# Substitutions in a minibinder against alkaline shock protein 23

Our target was bacterial alkaline shock protein 23.

Target sequence: METEKNGYALNNEEFGTVKIANDVVAMIAGLAATEVDGVGAMVGNITNELMGKVGMKKQTKGVKVDILDGNVSVELAVTMEYGFNIPTTCNKVQEKVKNAIETMTGFKVSDVNIRIVGIKMASEK

Starting binder sequence: MEVDIAVLALGKNTYVFLIDEDGEVRKEITVERSEENEKKAIKEMKEIAKEEGFDVKEIQVFRN

Backbone model:
Amino acid sequence: METEKNGYALNNEEFGTVKIANDVVAMIAGLAATEVDGVGAMVGNITNELMGKVGMKKQTKGVKVDILDGNVSVELAVTMEYGFNIPTTCNKVQEKVKNAIETMTGFKVSDVNIRIVGIKMASEK
Amino acid sequence: MEVDIAVLALGKNTYVFLIDEDGEVRKEITVERSEENEKKAIKEMKEIAKEEGFDVKEIQVFRN
């Protein structure tokens, strides 16, 4: 009975509950990924970027989430900062995102897929 | 307009989001993570929603 008190006490309406959970999981993934050193920016879908939306949606930009029966699949599109080891940084992102989602929601993360869409140049001040 | 409040206590910070029905974040508050700051941030976000004429439908809290 402890699963419904600490941050996901949604009822059993599958189609409505799944939509809300996807938004929250995507926000968690985006925040966790950007906390890893070497991750530059999350890259939003073309619609958001073309419309010139303010940065209030950056936590969900570049994150695609599928949730089925409590199993989560995440796809991330990111830029990497110049000078970081890409395989190492990607492994850290995968671990950070998986851990954050599992500990915060109780969902099981089946995979975290990363697409690197560009490299951010060093010393952009 | 109906909105939800999502509270994410992640790492050293707590992030509080005001989210509309389309999944757009209308407002964000970030505070240092603590029980006191979480309660204050939620209260502040409720007040912001009221000032903007939004109806808060749900508040969900997630912590790691």

Nothing here was measured at the bench: every structure and every effect on binding was a model's prediction.

## 1. Val61 and Phe62

We began on the binder's fourth strand, with isoleucine in place of Val61 and leucine in place of Phe62. The pair ranked about level with the starting design and was not kept. Phe62 had rested against the target's Val24 and Met104; in a shifted pose, leucine met the target's Leu10, Ile20 and Met104. Position 61 only grazed the target either way, and binder Glu24 lost target Lys57. Gains and losses may have cancelled.

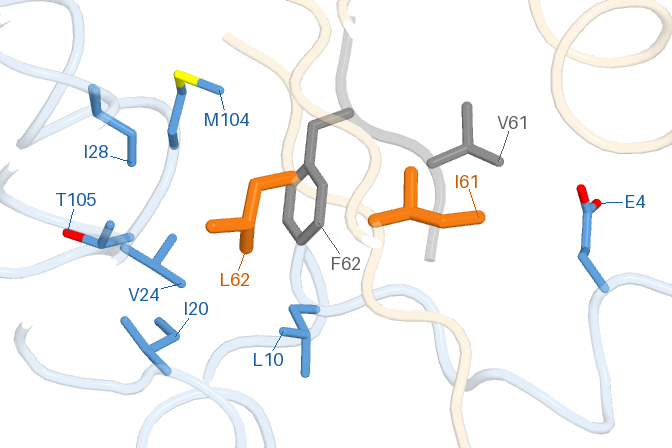
Isoleucine in place of Val61 and leucine in place of Phe62 near target Leu10, Ile20, Val24 and Met104, with old side chains gray, new ones orange and target residues blue. Each close-up shows one of several predicted models, with close polar atoms joined by dashes; the text follows the consensus of the predictions, so the two can differ.

## 2. Val25 and Asn64

Next came two loop substitutions, alanine in place of Val25 and arginine in place of Asn64. This variant underperformed the starting design in silico and was dropped. Val25 had brushed the target's Met27, while Asn64 lay against its Thr103 and Met104. The variant could not be placed reliably, leaving us no new contacts to explain the result.

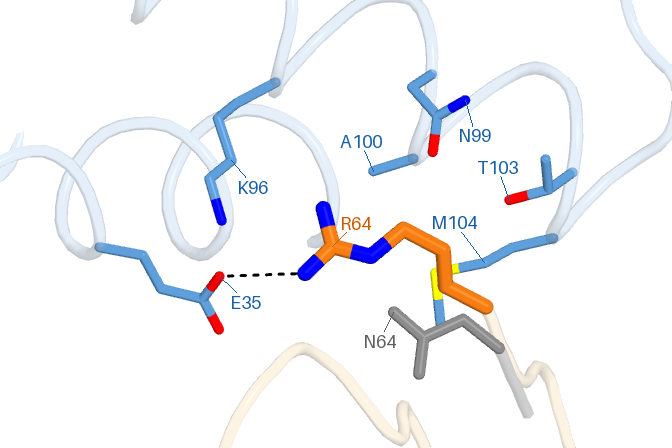
Arginine in place of Asn64, near target Asn99, Ala100, Thr103 and Met104.

## 3. Tyr15 and Phe17

On the binder's second strand, this step put tryptophan in place of Tyr15 and glutamine in place of Phe17. The predicted effect was negative, so the starting design stayed. Both original rings had touched the target's Leu31, and Phe17 also its Met27. A bulkier ring or a polar amide might fit that greasy patch poorly, but the new pose was uncertain and neither substitution was tested alone.

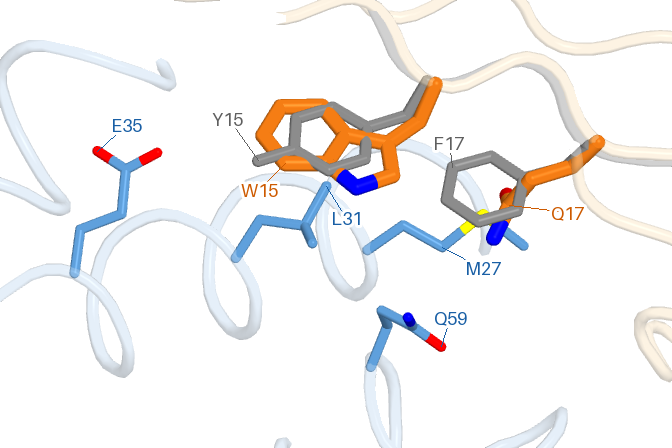
Tryptophan in place of Tyr15 and glutamine in place of Phe17, laid onto the earlier design's pose beside target Met27, Leu31, Glu35 and Gln59.

## 4. Asn64

Now consider the binder's C-terminus, with glutamine in place of Asn64. The modelled interaction got stronger, making this the best design so far. Where asparagine had touched the target's Thr103 and Met104, glutamine lay against Ala100 and Met104 and hydrogen-bonded to Asn99 on the same helix. Its extra methylene may have helped the amide reach in this setting. Elsewhere, binder Leu10 gained target Ile28, and binder Glu24 lost target Lys57.

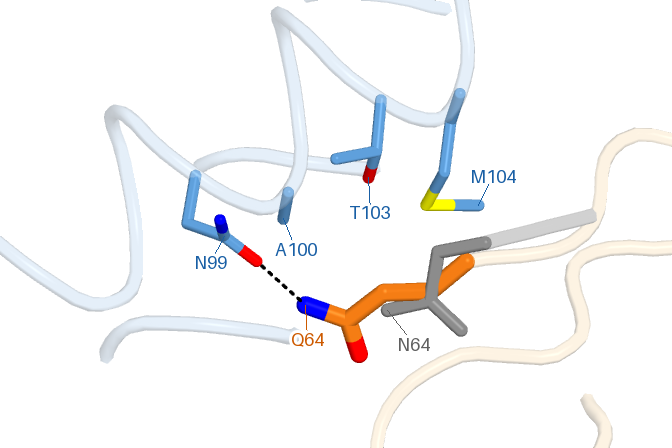
Glutamine in place of Asn64, beside target Asn99, Ala100, Thr103 and Met104.

## 5. Phe17

What about isoleucine in place of Phe17? The predicted effect was neutral, and phenylalanine stayed. The ring had spanned the target's Met27, Leu31 and Gln59, whereas isoleucine reached only Met27, a contact that binder Leu8 now lost. A smaller hydrophobic side chain apparently sufficed, although the contacts alone would have suggested a cost.

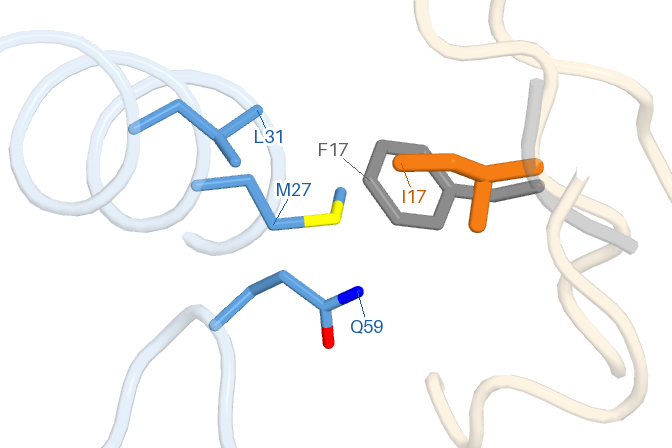
Isoleucine in place of Phe17, with target Met27, Leu31 and Gln59.

## 6. Gly11

The loop after the binder's first strand then received glutamate in place of Gly11. This variant ranked far better and became the best design so far. Glycine had only skimmed the target's Glu35, but glutamate formed a salt bridge with the target's Lys96. Next door, binder Lys12 settled against target Glu35 and gained hydrogen bonds to it involving the backbone, although binder Leu10 lost target Ile28. The charge pair plausibly anchored the whole loop.

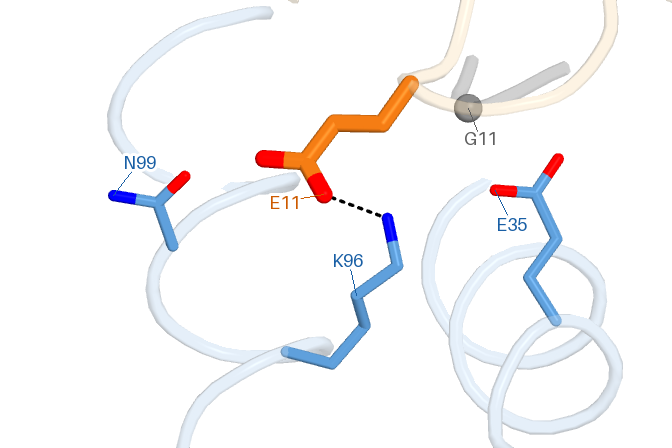
Glutamate in place of Gly11, near target Glu35, Lys96 and Asn99.

## 7. Lys57

Another binder loop took tryptophan in place of Lys57. The modelled interaction got far weaker, and the substitution was discarded. Neither side chain held a stable contact with the target, so the interface offered no explanation. Perhaps a large aromatic group suited the binder's own loop less well than a flexible, charged one.

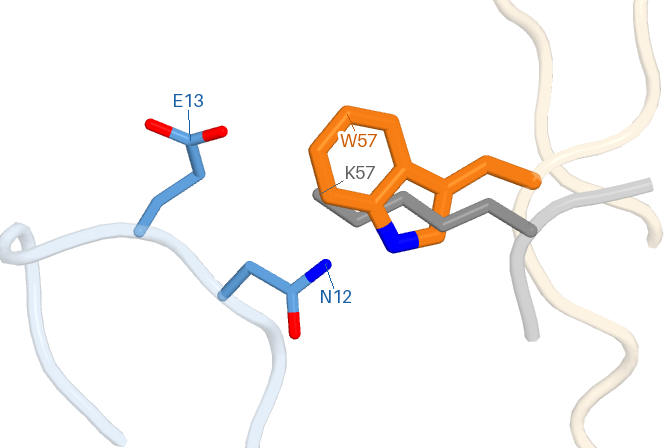
Tryptophan in place of Lys57, with target Asn12 and Glu13.

## 8. Lys57

At the same position came tyrosine in place of Lys57. It ranked worse than the best design so far, and lysine remained. Again, neither residue engaged the target consistently. Notice that both aromatics carried a predicted cost that direct contacts could not explain.

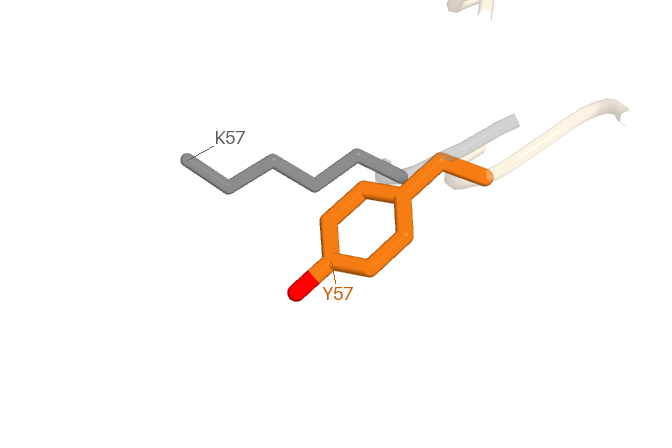
Tyrosine in place of Lys57, with no target residue near enough to be drawn.

## 9. Gln64

Back at the binder's tail, we had serine in place of Gln64. The ranking hardly moved, so glutamine was retained. Serine gave up the hydrogen bond to target Asn99 and the contact with Ala100, but bonded to target Thr103 and still touched Met104. That helix seemed to offer a polar side chain alternative partners.

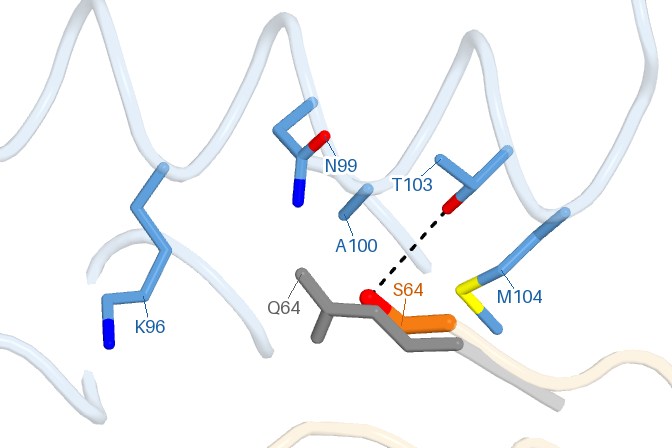
Serine in place of Gln64, beside target Asn99, Ala100, Thr103 and Met104.

## 10. Lys12

This step put methionine in place of the binder's Lys12. The modelled interaction was essentially unchanged, and the substitution was left behind. Methionine preserved the backbone hydrogen bond and the packing with target Glu35, while losing lysine's bond to that residue's backbone and its salt bridge with target Asp37. We can infer that this salt bridge added little, as often happens with charge pairs exposed to water.

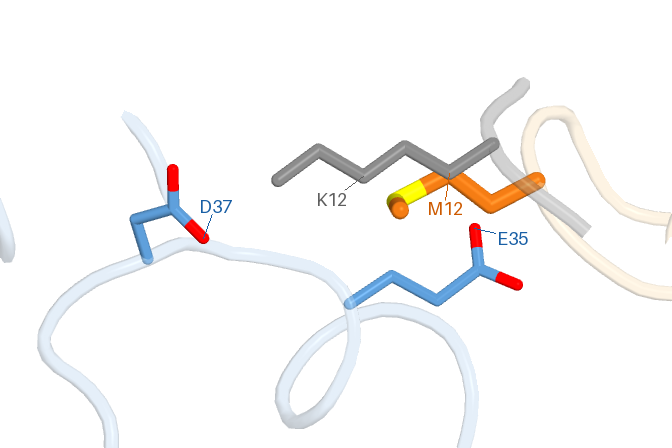
Methionine in place of Lys12, near target Glu35 and Asp37.

## 11. Glu11 and Asn13

Two binder substitutions then arrived together, serine in place of Glu11 and arginine in place of Asn13. The pair underperformed in silico and was set aside. Serine reduced the salt bridge with target Lys96 to a hydrogen bond, while arginine kept the backbone bond to target Glu35 and added a salt bridge there. The pose moved, parting binder Lys12 from target Asp37 and binder Glu28 from target Gln59. Losing the negative charge was a plausible cause, but arginine could also have contributed.

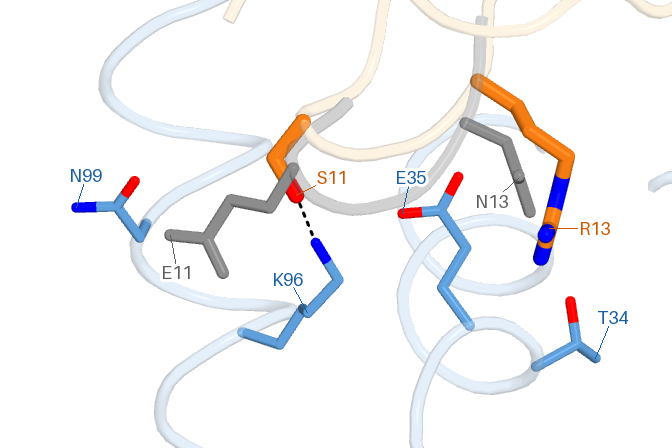
Serine in place of Glu11 and arginine in place of Asn13, with target Thr34, Glu35, Lys96 and Asn99.

## 12. Asn13 and Gly23

Take next histidine in place of Asn13 with valine in place of Gly23. Their predicted effect was negative, and neither was carried forward. Histidine retained the backbone bond to target Glu35 and added another hydrogen bond to it. Valine leaned on target Met56, where glycine had made no lasting contact, but binder Tyr15 stopped packing against target Glu35. Crowding there, or strain in a loop deprived of glycine, might have outweighed the gains.

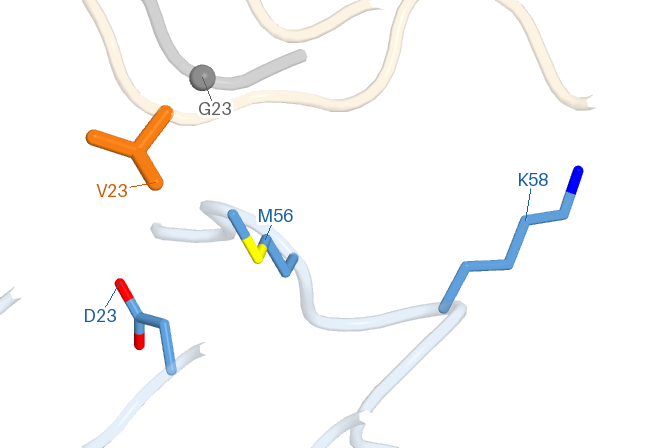
Valine in place of Gly23, near target Asp23, Met56 and Lys58.

## 13. Asp4 and Ala6

The binder's first strand received asparagine in place of Asp4 and leucine in place of Ala6. This variant outperformed the best design so far in silico and replaced it. Neither original residue had held on to the target, nor did the new asparagine. Leucine, however, reached the target's Val24 and Met27. Covering more of that hydrophobic helix face was a likely explanation, though the paired substitutions left the credit unresolved.

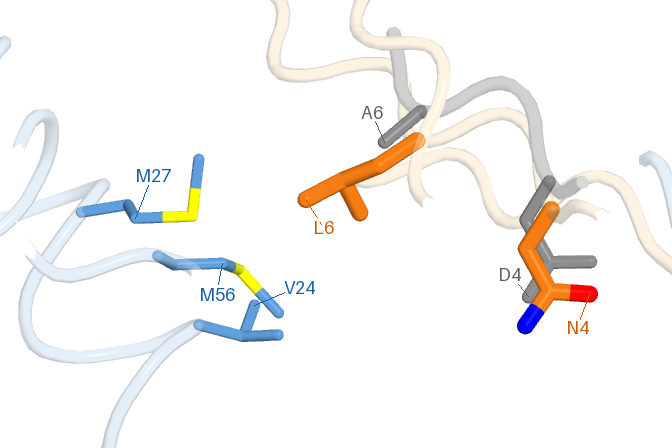
Asparagine in place of Asp4 and leucine in place of Ala6, with target Val24, Met27 and Met56.

## 14. Glu11

Then came aspartate in place of the binder's Glu11. It ranked about the same, so glutamate stayed. The shorter acid preserved the salt bridge with target Lys96, though binder Glu24 lost target Gly55 and binder Glu28 lost its hydrogen bond to target Gln59. Charge appeared to matter more than length at position 11.

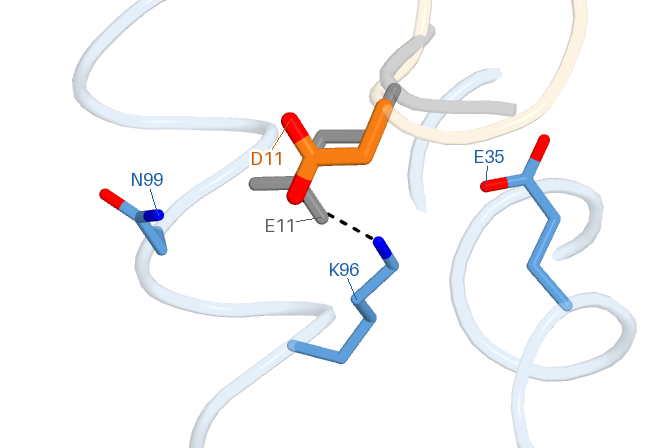
Aspartate in place of Glu11, beside target Glu35, Lys96 and Asn99.

## 15. Gln60

On the binder's fourth strand, we saw leucine in place of Gln60. The predicted effect was negligible, and it was not adopted. Neither residue made a persistent contact with the target, so the added hydrophobic surface presumably had nothing to cover.

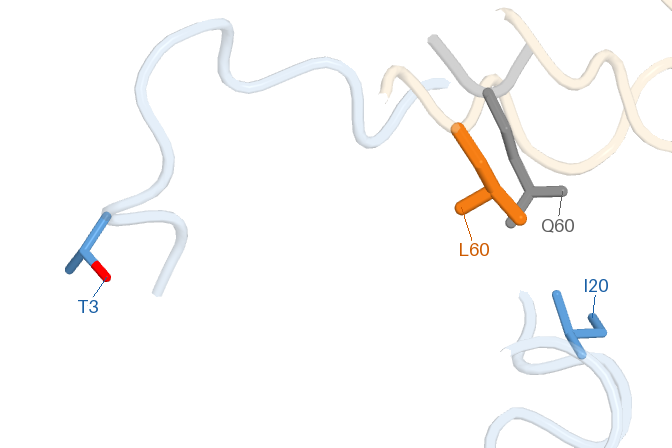
Leucine in place of Gln60, with target Thr3 and Ile20.

## 16. Gln64

This step put asparagine in place of Gln64, restoring the starting residue. The modelled interaction held steady, and glutamine was kept. By now glutamine touched target Ala100 and Met104 without bonding to Asn99; asparagine made all of those contacts, and binder Glu11 also gained packing against target Lys96. Glutamine's advantage in step 4 therefore seemed to depend on the surrounding design.

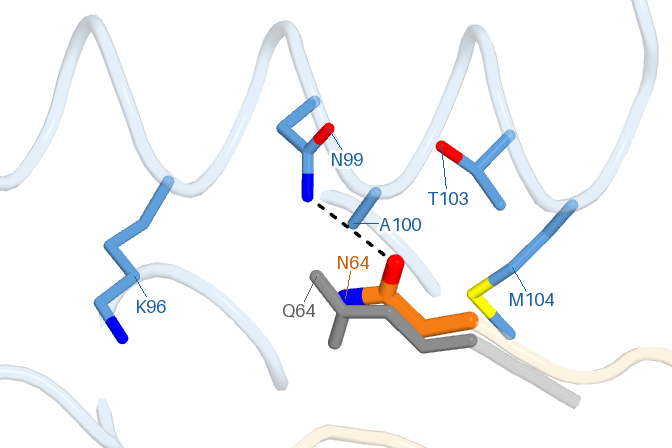
Asparagine in place of Gln64, near target Lys96, Asn99, Ala100 and Met104.

## What the predictions favored

The overall best design came from step 13 and ranked far better than the start, with a confidently predicted interface. It carried asparagine in place of Asp4, leucine in place of Ala6, glutamate in place of Gly11 and glutamine in place of Asn64.

Final binder sequence: MEVNILVLALEKNTYVFLIDEDGEVRKEITVERSEENEKKAIKEMKEIAKEEGFDVKEIQVFRQ

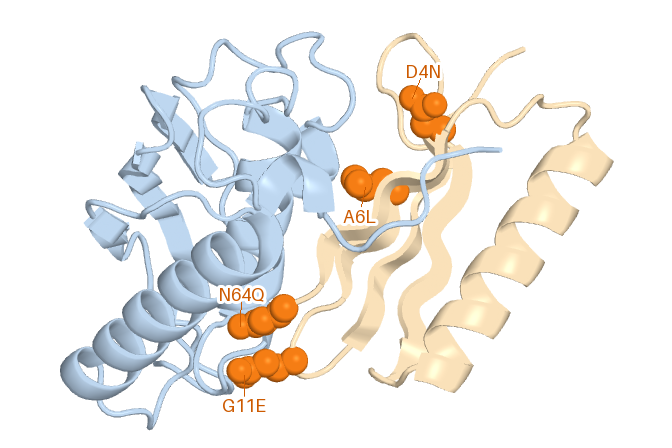
The whole final complex, with the target pale blue, the binder pale orange and the side chains that differ from the start as orange spheres.

So what did this target want? The predictions favored hydrophobic cover for its helices, especially Val24, Met27, Ile28, Leu31 and Met104. The binder supplied it through Leu6, Leu8, Leu10, Tyr15, Phe17 and Phe62, with aliphatic replacements tolerated at 17 and 62. Around that core, binder Ile19, Gly23 and Val25 met target Met56, while binder Val61 and Arg63 held the target's N-terminal stretch.

They also favored an acid at binder position 11, either glutamate or aspartate, facing target Lys96, with the backbone of positions 12 and 13 bonded to target Glu35. Binder position 64 suited a neutral polar side chain beside target Met104.

The clearest thing to avoid was an aromatic in place of binder Lys57. With less certainty, since these came in pairs, the predictions disfavored binders combining Ala25 with Arg64, Trp15 with Gln17, Ser11 with Arg13, or His13 with Val23. Above all, they favored keeping the hydrophobic face intact, with a negative charge within reach of the target's Lys96.